# A nanobody against a bacterial carrier domain-containing protein

The surface covered by the binder was a largely helical face of a bacterial carrier domain-containing protein, where small nonpolar side chains lay among serines and acidic residues. The binder was a nanobody (VHH), with three binding loops, CDR1 to CDR3, on a supporting framework. All structures and effects on binding were computed, and none was measured.

Target sequence, possibly one domain of the full protein: MTKDDVFAAVKEVILDTLPDLDASLVTPERSLSELGANSVDRAEIVVSSMAALRVKASALELREAKNIGGLVDILHGKTEVRA

Starting nanobody: QVQLVESGGGLVQAGGSLRLSCAVSGRISNILSMGWFRQAPGKEREFVATIFPSIDLPLYADSVKGRFTISRDTAKNMVFLQMNSLKIEDTALYYCAVTLLIPRAGPFGVSKAVYWGQGTQVTVSS

Predicted complex (target, then binder):
Amino acid sequence: MTKDDVFAAVKEVILDTLPDLDASLVTPERSLSELGANSVDRAEIVVSSMAALRVKASALELREAKNIGGLVDILHGKTEVRA
Amino acid sequence: QVQLVESGGGLVQAGGSLRLSCAVSGRISNILSMGWFRQAPGKEREFVATIFPSIDLPLYADSVKGRFTISRDTAKNMVFLQMNSLKIEDTALYYCAVTLLIPRAGPFGVSKAVYWGQGTQVTVSS
């Protein structure tokens, strides 16, 4: 999978979880907190994204993501190891 | 379809403890979360606690942190809520909920399905 494919999948999960969010605000530079996600929303987005991409990452690994781009990088790396 | 049955509610004095149980049965796959919500008379249903099993992450409402603990028994498909240091404000009908991830059309689509129990009453007296 390309990184763009991973970003698109993660963006769909974000918009499903935060339905009032303007899609144009979902950029790699922003964090989920900046988009209005509380701690339950963030966990839901991360777990749903792993399910959508059919990958697994530990809570410790996922904690390293500082923004949406960081989350996408971690998950993209997992798709490459799976292949 | 999924069925949830709560138990363990009752009457307890302030400062006391109760343990709620939820038995989950039926077609269970791809669990996103398992958790507890509550509704007091005249109020909207509010979040209490949830666990995300795939990353083993429990989360709590601020009003119950330090007093309530969520746990699960994976072998029995059960989720529990240990409620300590109960306050009058904890009086409510407590619901168990399970959210499943359901495959949807598209290359990476998932949908969410939420199932609720009928609730168990917790009444805290002074």
């Amino acid at each position: 999978m390309t990184k763009d494919d991973v970003f698109a999948a993660v963006k769909e999960v974000i918009l499903d979880t935060l339905p009032d969010l303007d899609a144009s605000l979902v950029t790699p530079e922003r964090s989920l907190s900046e988009l209005g996600a509380n701690s339950v929303d963030r966990a839901e987005i991360v777990v749903s994204s792993m399910a959508a991409l059919r990958v697994k990452a530990s809570a410790l690994e996922l904690r390293e993501a500082k923004n949406i781009g960081g989350l996408v990088d971690i998950l993209h790396g997992k798709t490459e190891v799976r292949a | 379809q999924v069925q949830l049955v709560e138990s363990g509610g009752g009457l307890v004095q302030a400062g006391g403890s109760l343990r709620l149980s939820c038995a989950v049965s039926g077609r269970i796959s791809n669990i996103l979360s398992m958790g507890w919500f509550r509704q007091a008379p005249g109020k909207e249903r509010e979040f209490v606690a949830t666990i995300f099993p795939s990353i083993d992450l429990p989360l709590y409402a601020d009003s119950v942190k330090g007093r309530f603990t969520i746990s699960r028994d994976t072998a029995k498909n059960m989720v529990f809520l240990q409620m300590n240091s109960l306050k009058i404000e904890d009086t409510a009908l407590y619901y168990c909920a399970v959210t499943l991830l359901i495959p949807r059309a598209g290359p990476f689509g998932v949908s969410k399905a939420v199932y609720w129990g009928q609730g168990t009453q917790v009444t805290v007296s002074s």

Residues were numbered sequentially along each chain, with no antibody numbering scheme. In the starting model, the nanobody's L32 in CDR1, F47 in the framework, and F52, I55 and L59 in CDR2 covered target V40, A43, E44 and V47. CDR3 extended the interface to target S48, A52 and M1 and made polar contacts with D16, T17 and E44. Each trial was made on, and compared with, the working design, meaning the highest-ranked design up to that point.

## CDR3 and CDR1 along the central helix

Trial 1, K112T, ranked lower than the starting design. The CDR3 lysine had formed a salt bridge with target E44 and a hydrogen bond with target T17, whereas threonine held no lasting contact. A short, neutral side chain probably could neither span the gap nor complement the acid's charge. K112 was kept.

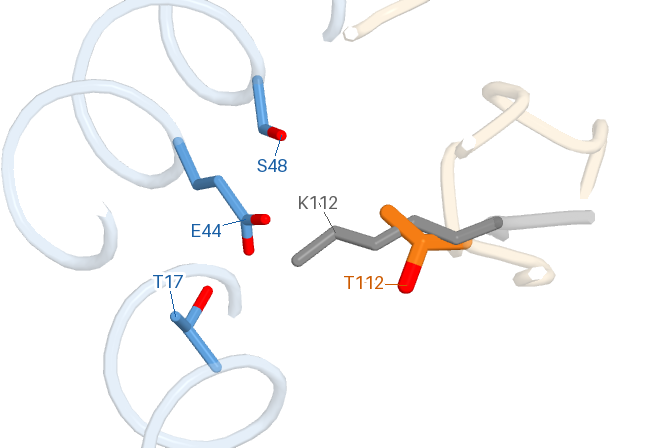
K112T is shown with target T17, E44 and S48, with the old side chain in gray, the new one in orange and target residues in blue. These views use one predicted model apiece and draw its polar contacts as dashes; a bond that most other predictions lack is treated as absent in the text.

In trial 2, V110E was expected to hurt binding and was set aside. The valine in CDR3 had rested against target A52, but glutamate only grazed A51. Binder F108 also lost its contact with A52, although binder F52 gained one with target V40. Alanine side chains offer nothing to pair with a charge, which may explain why valine suited this spot better.

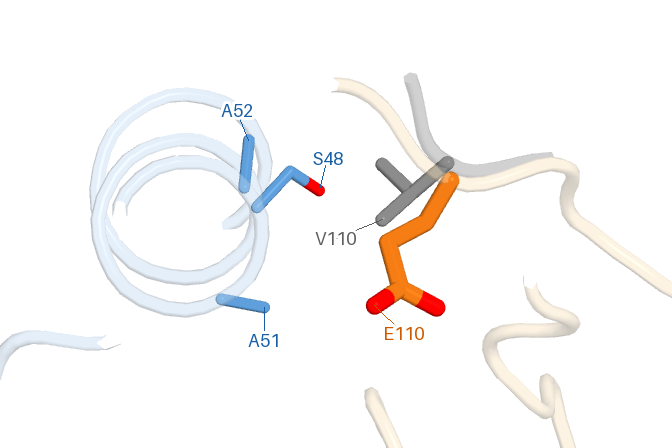
V110E is shown beside target S48, A51 and A52.

Trial 3 combined L32N/L57F and ranked far lower. In CDR1, leucine's packing against target E44 and V47 gave way to hydrogen bonds from asparagine to E44 and S48. In CDR2, L57 had lightly brushed target A43, and phenylalanine found no regular partner. Losing nonpolar cover over V47 may have cost more than the hydrogen bonds returned, but the drop could not be assigned to either edit alone. Neither was carried forward.

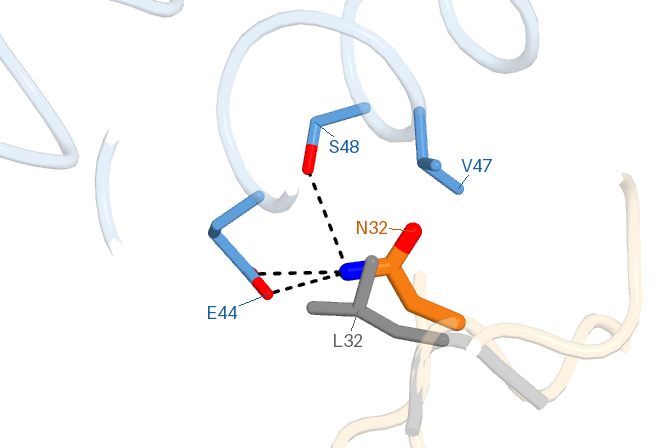
L32N is shown with target E44, V47 and S48.

## CDR2 and neighbouring CDR1

L59H, in trial 4, ranked far below the starting design and was dropped. The CDR2 leucine had lain against target V40. Histidine reached S39 and A43 as well, and a backbone hydrogen bond appeared between binder G109 and target A52. These added contacts did not explain the result, though partly burying a polar ring on a mostly nonpolar surface may have carried a cost.

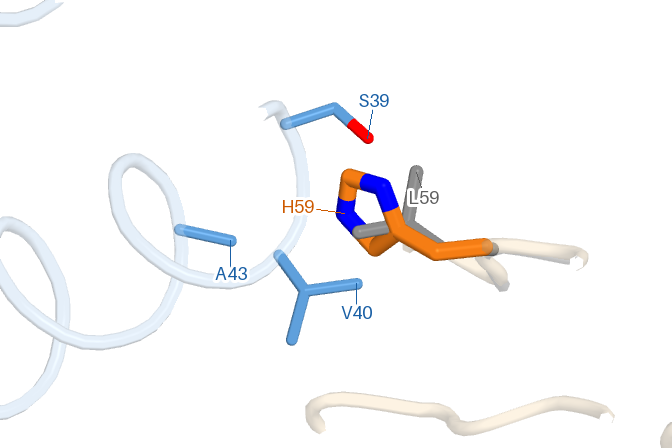
L59H is shown next to target S39, V40 and A43.

The edit in trial 5, F52D, was expected to hurt binding greatly. F52 had stretched from CDR2 across target A43, E44 and V47, and with aspartate there the nanobody could not be placed reliably on the target. The edit probably both removed a broad hydrophobic surface and brought a negative charge close to E44. Phenylalanine stayed.

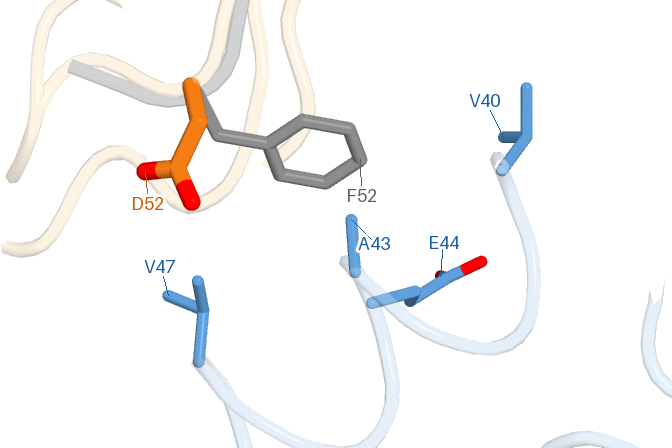
F52D is laid onto the earlier design's pose, with target V40, A43, E44 and V47.

Trial 6 introduced S54A, which ranked higher. Serine at this CDR2 position had only skimmed target V47 and M50. Alanine settled against V47, and binder L59 picked up a contact with target S39. Removing the hydroxyl plausibly let a small side chain approach the valine without burying a polar group. S54A became part of the working design.

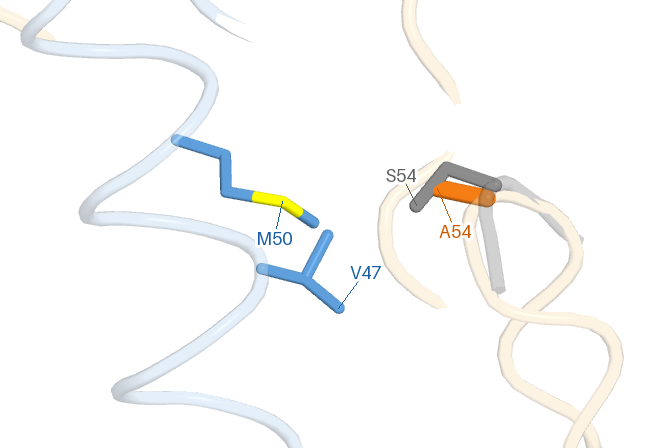
S54A is shown with target V47 and M50.

With I28L, trial 7 ranked about level with the new working design. Neither isoleucine nor leucine at this CDR1 position engaged the target consistently, so an exchange between these similar side chains probably left the interface as it was. The working design kept I28.

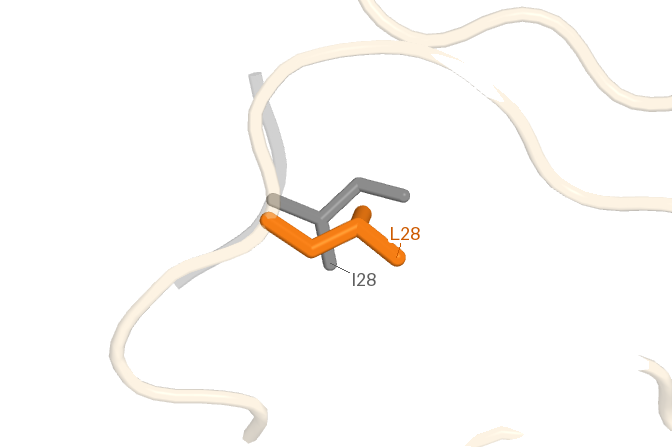
I28L is shown with no target residue close enough to be drawn.

Trial 8, F52M, ranked much lower and was discarded. Methionine preserved the contacts with target A43 and E44 but not the one with V47, and binder L59 lost touch with target S39. Hydrophobic character alone thus appeared insufficient at position 52. A flexible chain probably could not cover the helix as the flat, rigid phenyl ring had.

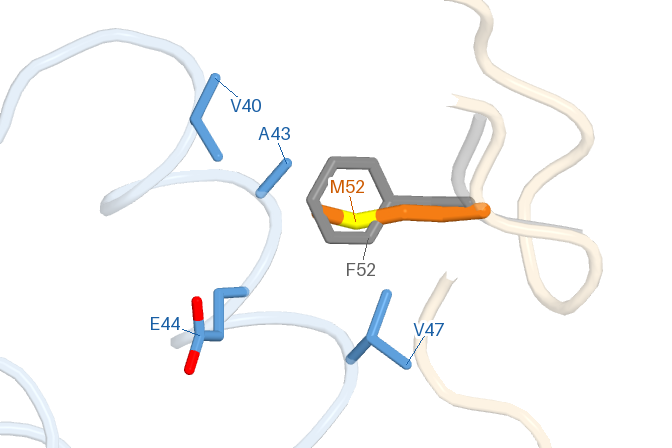
F52M is shown against target V40, A43, E44 and V47.

## CDR3 at the edge of the site

In trial 9, F108L left the ranking essentially unchanged. Leucine at this CDR3 position leaned on target M1, just as phenylalanine did in the working design. The aromatic ring seemed dispensable for that contact, but the edit brought no advantage and was not adopted.

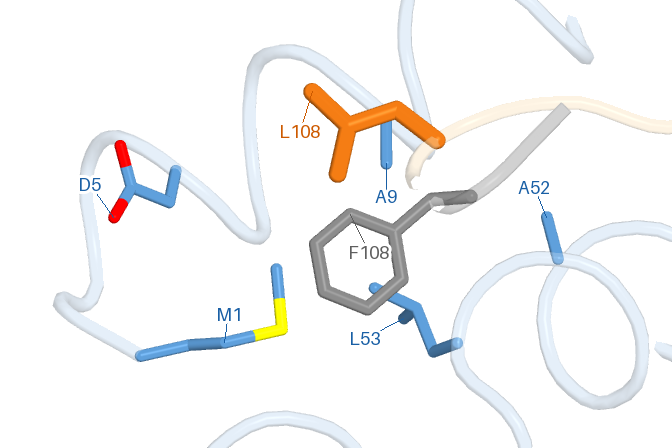
F108L is shown among target M1, D5, A9, A52 and L53.

Trial 10 paired S33N/R104G and was expected to help binding, so both edits entered the working design. Position 33 in CDR1 had no persistent target contact as either serine or asparagine. In CDR3, R104 had formed salt bridges with target E12 and D16, and glycine gave them up without a replacement. The contacts did not account for the gain. A change in loop shape was one possibility, but neither edit was tried alone, so neither could be credited.

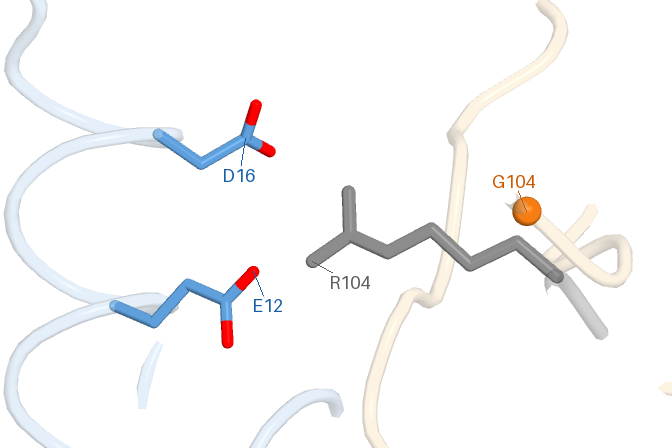
R104G is shown with target E12 and D16.

P103L ranked far lower than this updated design in trial 11. The CDR3 proline had made no sustained contact with the target, yet the leucine variant yielded no dependable model of the complex. Because proline restricts the backbone, it may have held the loop in a shape that positioned other residues. P103 was retained.

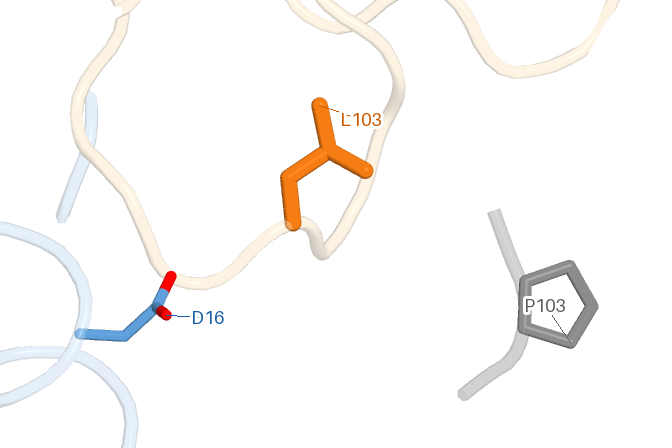
P103L is overlaid on the earlier design's pose, near target D16.

## CDR2 and CDR3 over the central helix

Trial 12 made the edits F52H/L101T, which together were expected to hurt binding severely. F52 in CDR2 had covered target V40, A43, E44 and V47, while L101 in CDR3 had sat against target S48. With more polar residues at both positions, the nanobody's placement became uncertain. The result agreed with the earlier losses at position 52, but the share due to L101T was unknown. Both edits were dropped.

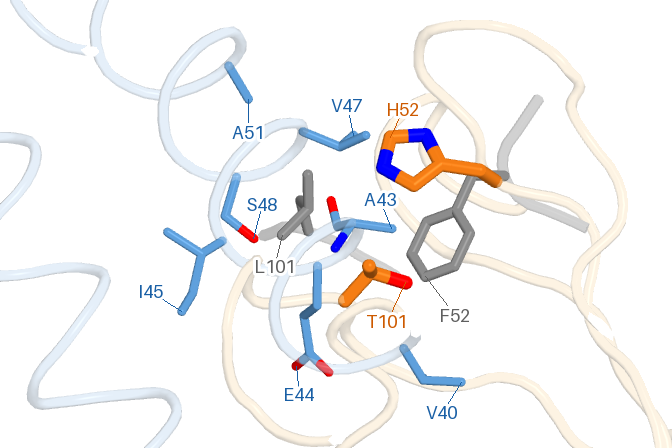
F52H/L101T is laid onto the earlier design's pose, with target V40, A43, E44, I45, V47, S48 and A51.

In trial 13, L59G ranked lower and was not kept. Leucine had fitted against target S39 and V40, whereas glycine made only faint contact with V40. Elsewhere, binder A54 and I55 gained contacts with target V47 and A43 respectively, and binder K112 lost its hydrogen bond to target T17. These shifts apparently did not make up for the missing nonpolar side chain.

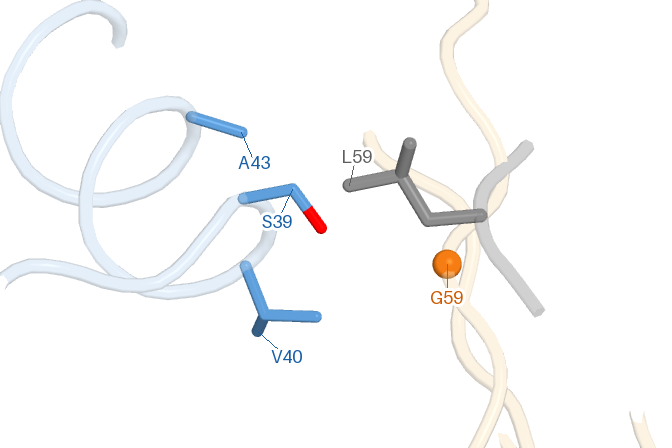
L59G is shown beside target S39, V40 and A43.

Trial 14, L57D, fell far down the ranking. Although this CDR2 leucine had only marginal contact with target A43, the aspartate variant had no clearly predicted position on the target. So light a contact hardly explained so large a loss. A charge near a nonpolar surface may have been unfavourable, or the leucine may have supported CDR2 itself. L57 remained.

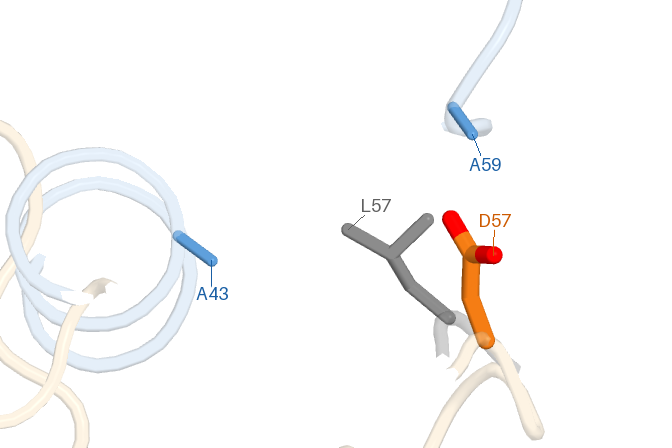
L57D is overlaid on the earlier design's pose, with target A43 and A59.

At the same position, L57A ranked lower in trial 15, though less steeply than L57D, and it too was left out. Alanine lost the slight contact with target A43, while binder A54 gained contact with target V47 and binder P107 with target V13 and D16. Read together, the substitutions suggested that leucine's size and shape were useful here and that a negative charge added a further penalty.

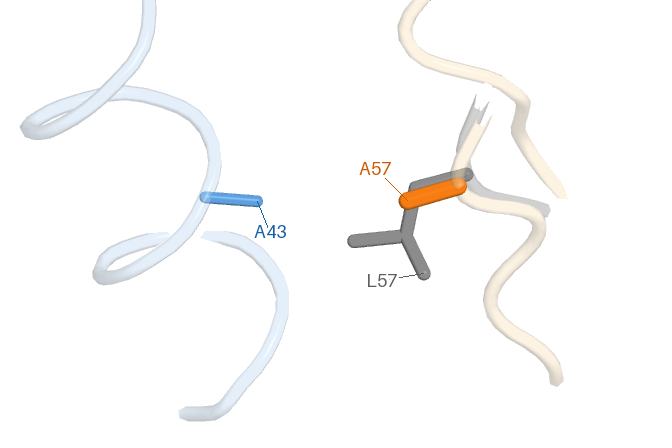
L57A is shown with target A43.

## The CDR3 and CDR2 flanks

Trial 16 tested F108W, which ranked about the same as the working design. Phenylalanine had contacted target M1 and A52, and the larger tryptophan spread over M1, D5, A8, A9, E12 and L53. The wider footprint brought no predicted benefit, perhaps because covering acidic residues offset the extra packing. As with leucine earlier, the position tolerated a different hydrophobic side chain, and F108 stayed.

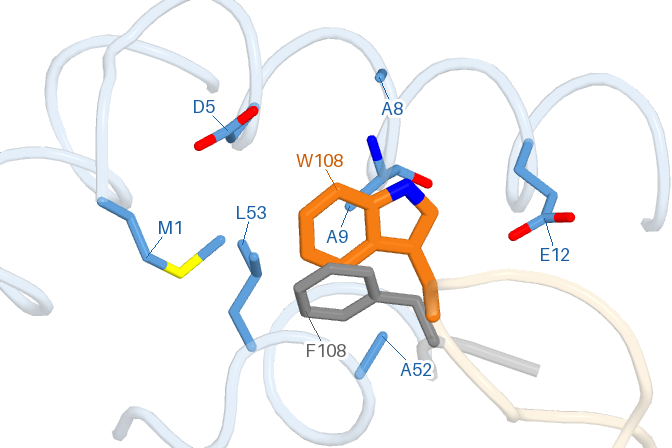
F108W is shown among target M1, D5, A8, A9, E12, A52 and L53.

L59P, in trial 17, was expected to hurt binding by a wide margin and was rejected. Leucine had covered target S39 and V40, but no trustworthy arrangement of the complex emerged with proline. Proline lacks a backbone NH and constrains the chain, so it may have distorted this end of CDR2 as well as removing leucine's packing. That would fit a loss larger than the one with glycine.

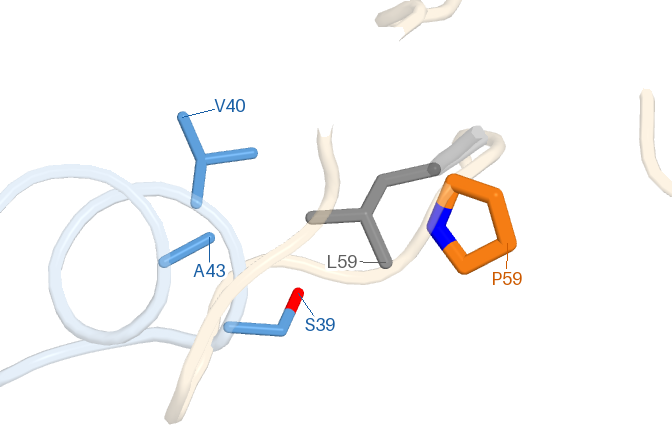
L59P is laid onto the earlier design's pose, with target S39, V40 and A43.

In trial 18, G109S ranked higher and was carried forward. Glycine at this CDR3 position had no stable partner on the target. Serine formed a hydrogen bond with target E12, and the adjacent binder residue V110 gained contact with target S48. A small hydroxyl donor suits a carboxylate, and replacing a flexible glycine may also have steadied the loop.

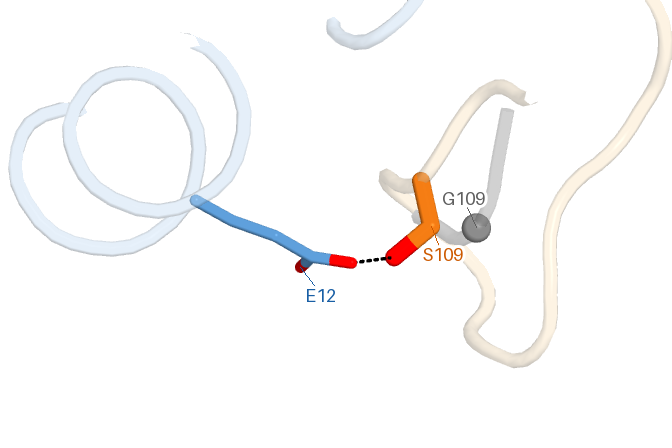
G109S is shown with target E12.

Trial 19 combined I31V/P107R and ranked far lower, so neither edit was kept. I31 in CDR1 had not engaged the target in any lasting way, while the backbone of P107 in CDR3 had formed a hydrogen bond with target R54. The variant's position on the target was too uncertain to read new contacts from. Losing the proline may have reshaped CDR3, but an effect of I31V could not be excluded.

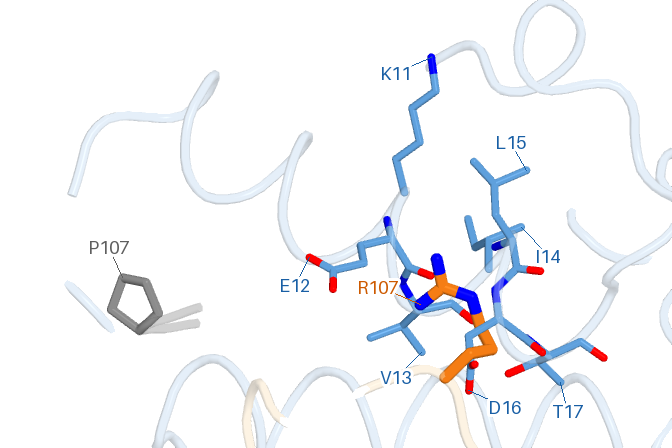
P107R is overlaid on the earlier design's pose, with target K11, E12, V13, I14, L15, D16 and T17.

## The whole interface

The best design overall was the one from trial 18. It carried S33N/S54A/R104G/G109S, ranked far higher than the starting nanobody and had a confidently predicted interface.

Final nanobody: QVQLVESGGGLVQAGGSLRLSCAVSGRISNILNMGWFRQAPGKEREFVATIFPAIDLPLYADSVKGRFTISRDTAKNMVFLQMNSLKIEDTALYYCAVTLLIPGAGPFSVSKAVYWGQGTQVTVSS

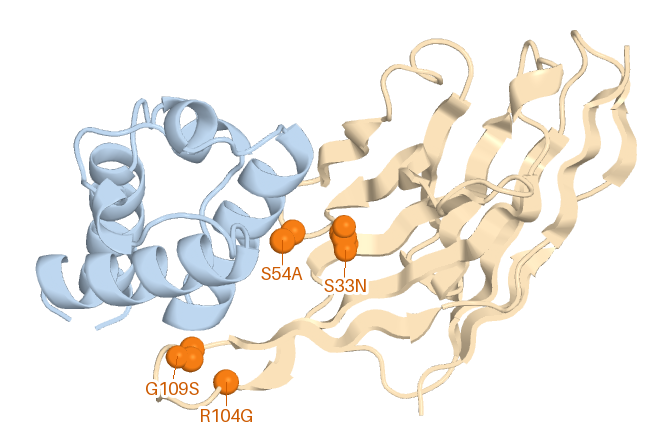
The whole final complex is shown with the target in pale blue, the binder in pale orange and the side chains that differ from the start as orange spheres.

The predictions favoured well-fitted nonpolar cover over target V40, A43 and V47. On the binder, that meant a phenyl ring at position 52, leucines at 57 and 59, and a small alanine at 54. Binder L32, F47, I55 and L101 also contributed packing along this helix, although none was edited on its own.

In CDR3, the predictions favoured a nonpolar valine at 110 against target A51 and A52, a long, positive lysine at 112 for target E44, and a small hydrogen-bond donor at 109 for target E12. Binder position 108 accepted leucine, phenylalanine or tryptophan about equally. N33 and G104 were supported only as a pair, which showed that a design could rank higher without the salt bridges of R104.

The changes to avoid, by these predictions, were acidic residues at binder positions 52, 57 and 110, methionine in place of F52, histidine, glycine or proline in place of L59, and trimming L57 or K112 to a short side chain. The predictions also favoured keeping P103 and, less certainly, P107. Across this surface, matching each side chain's shape and polarity to its patch appeared to matter more than adding contacts.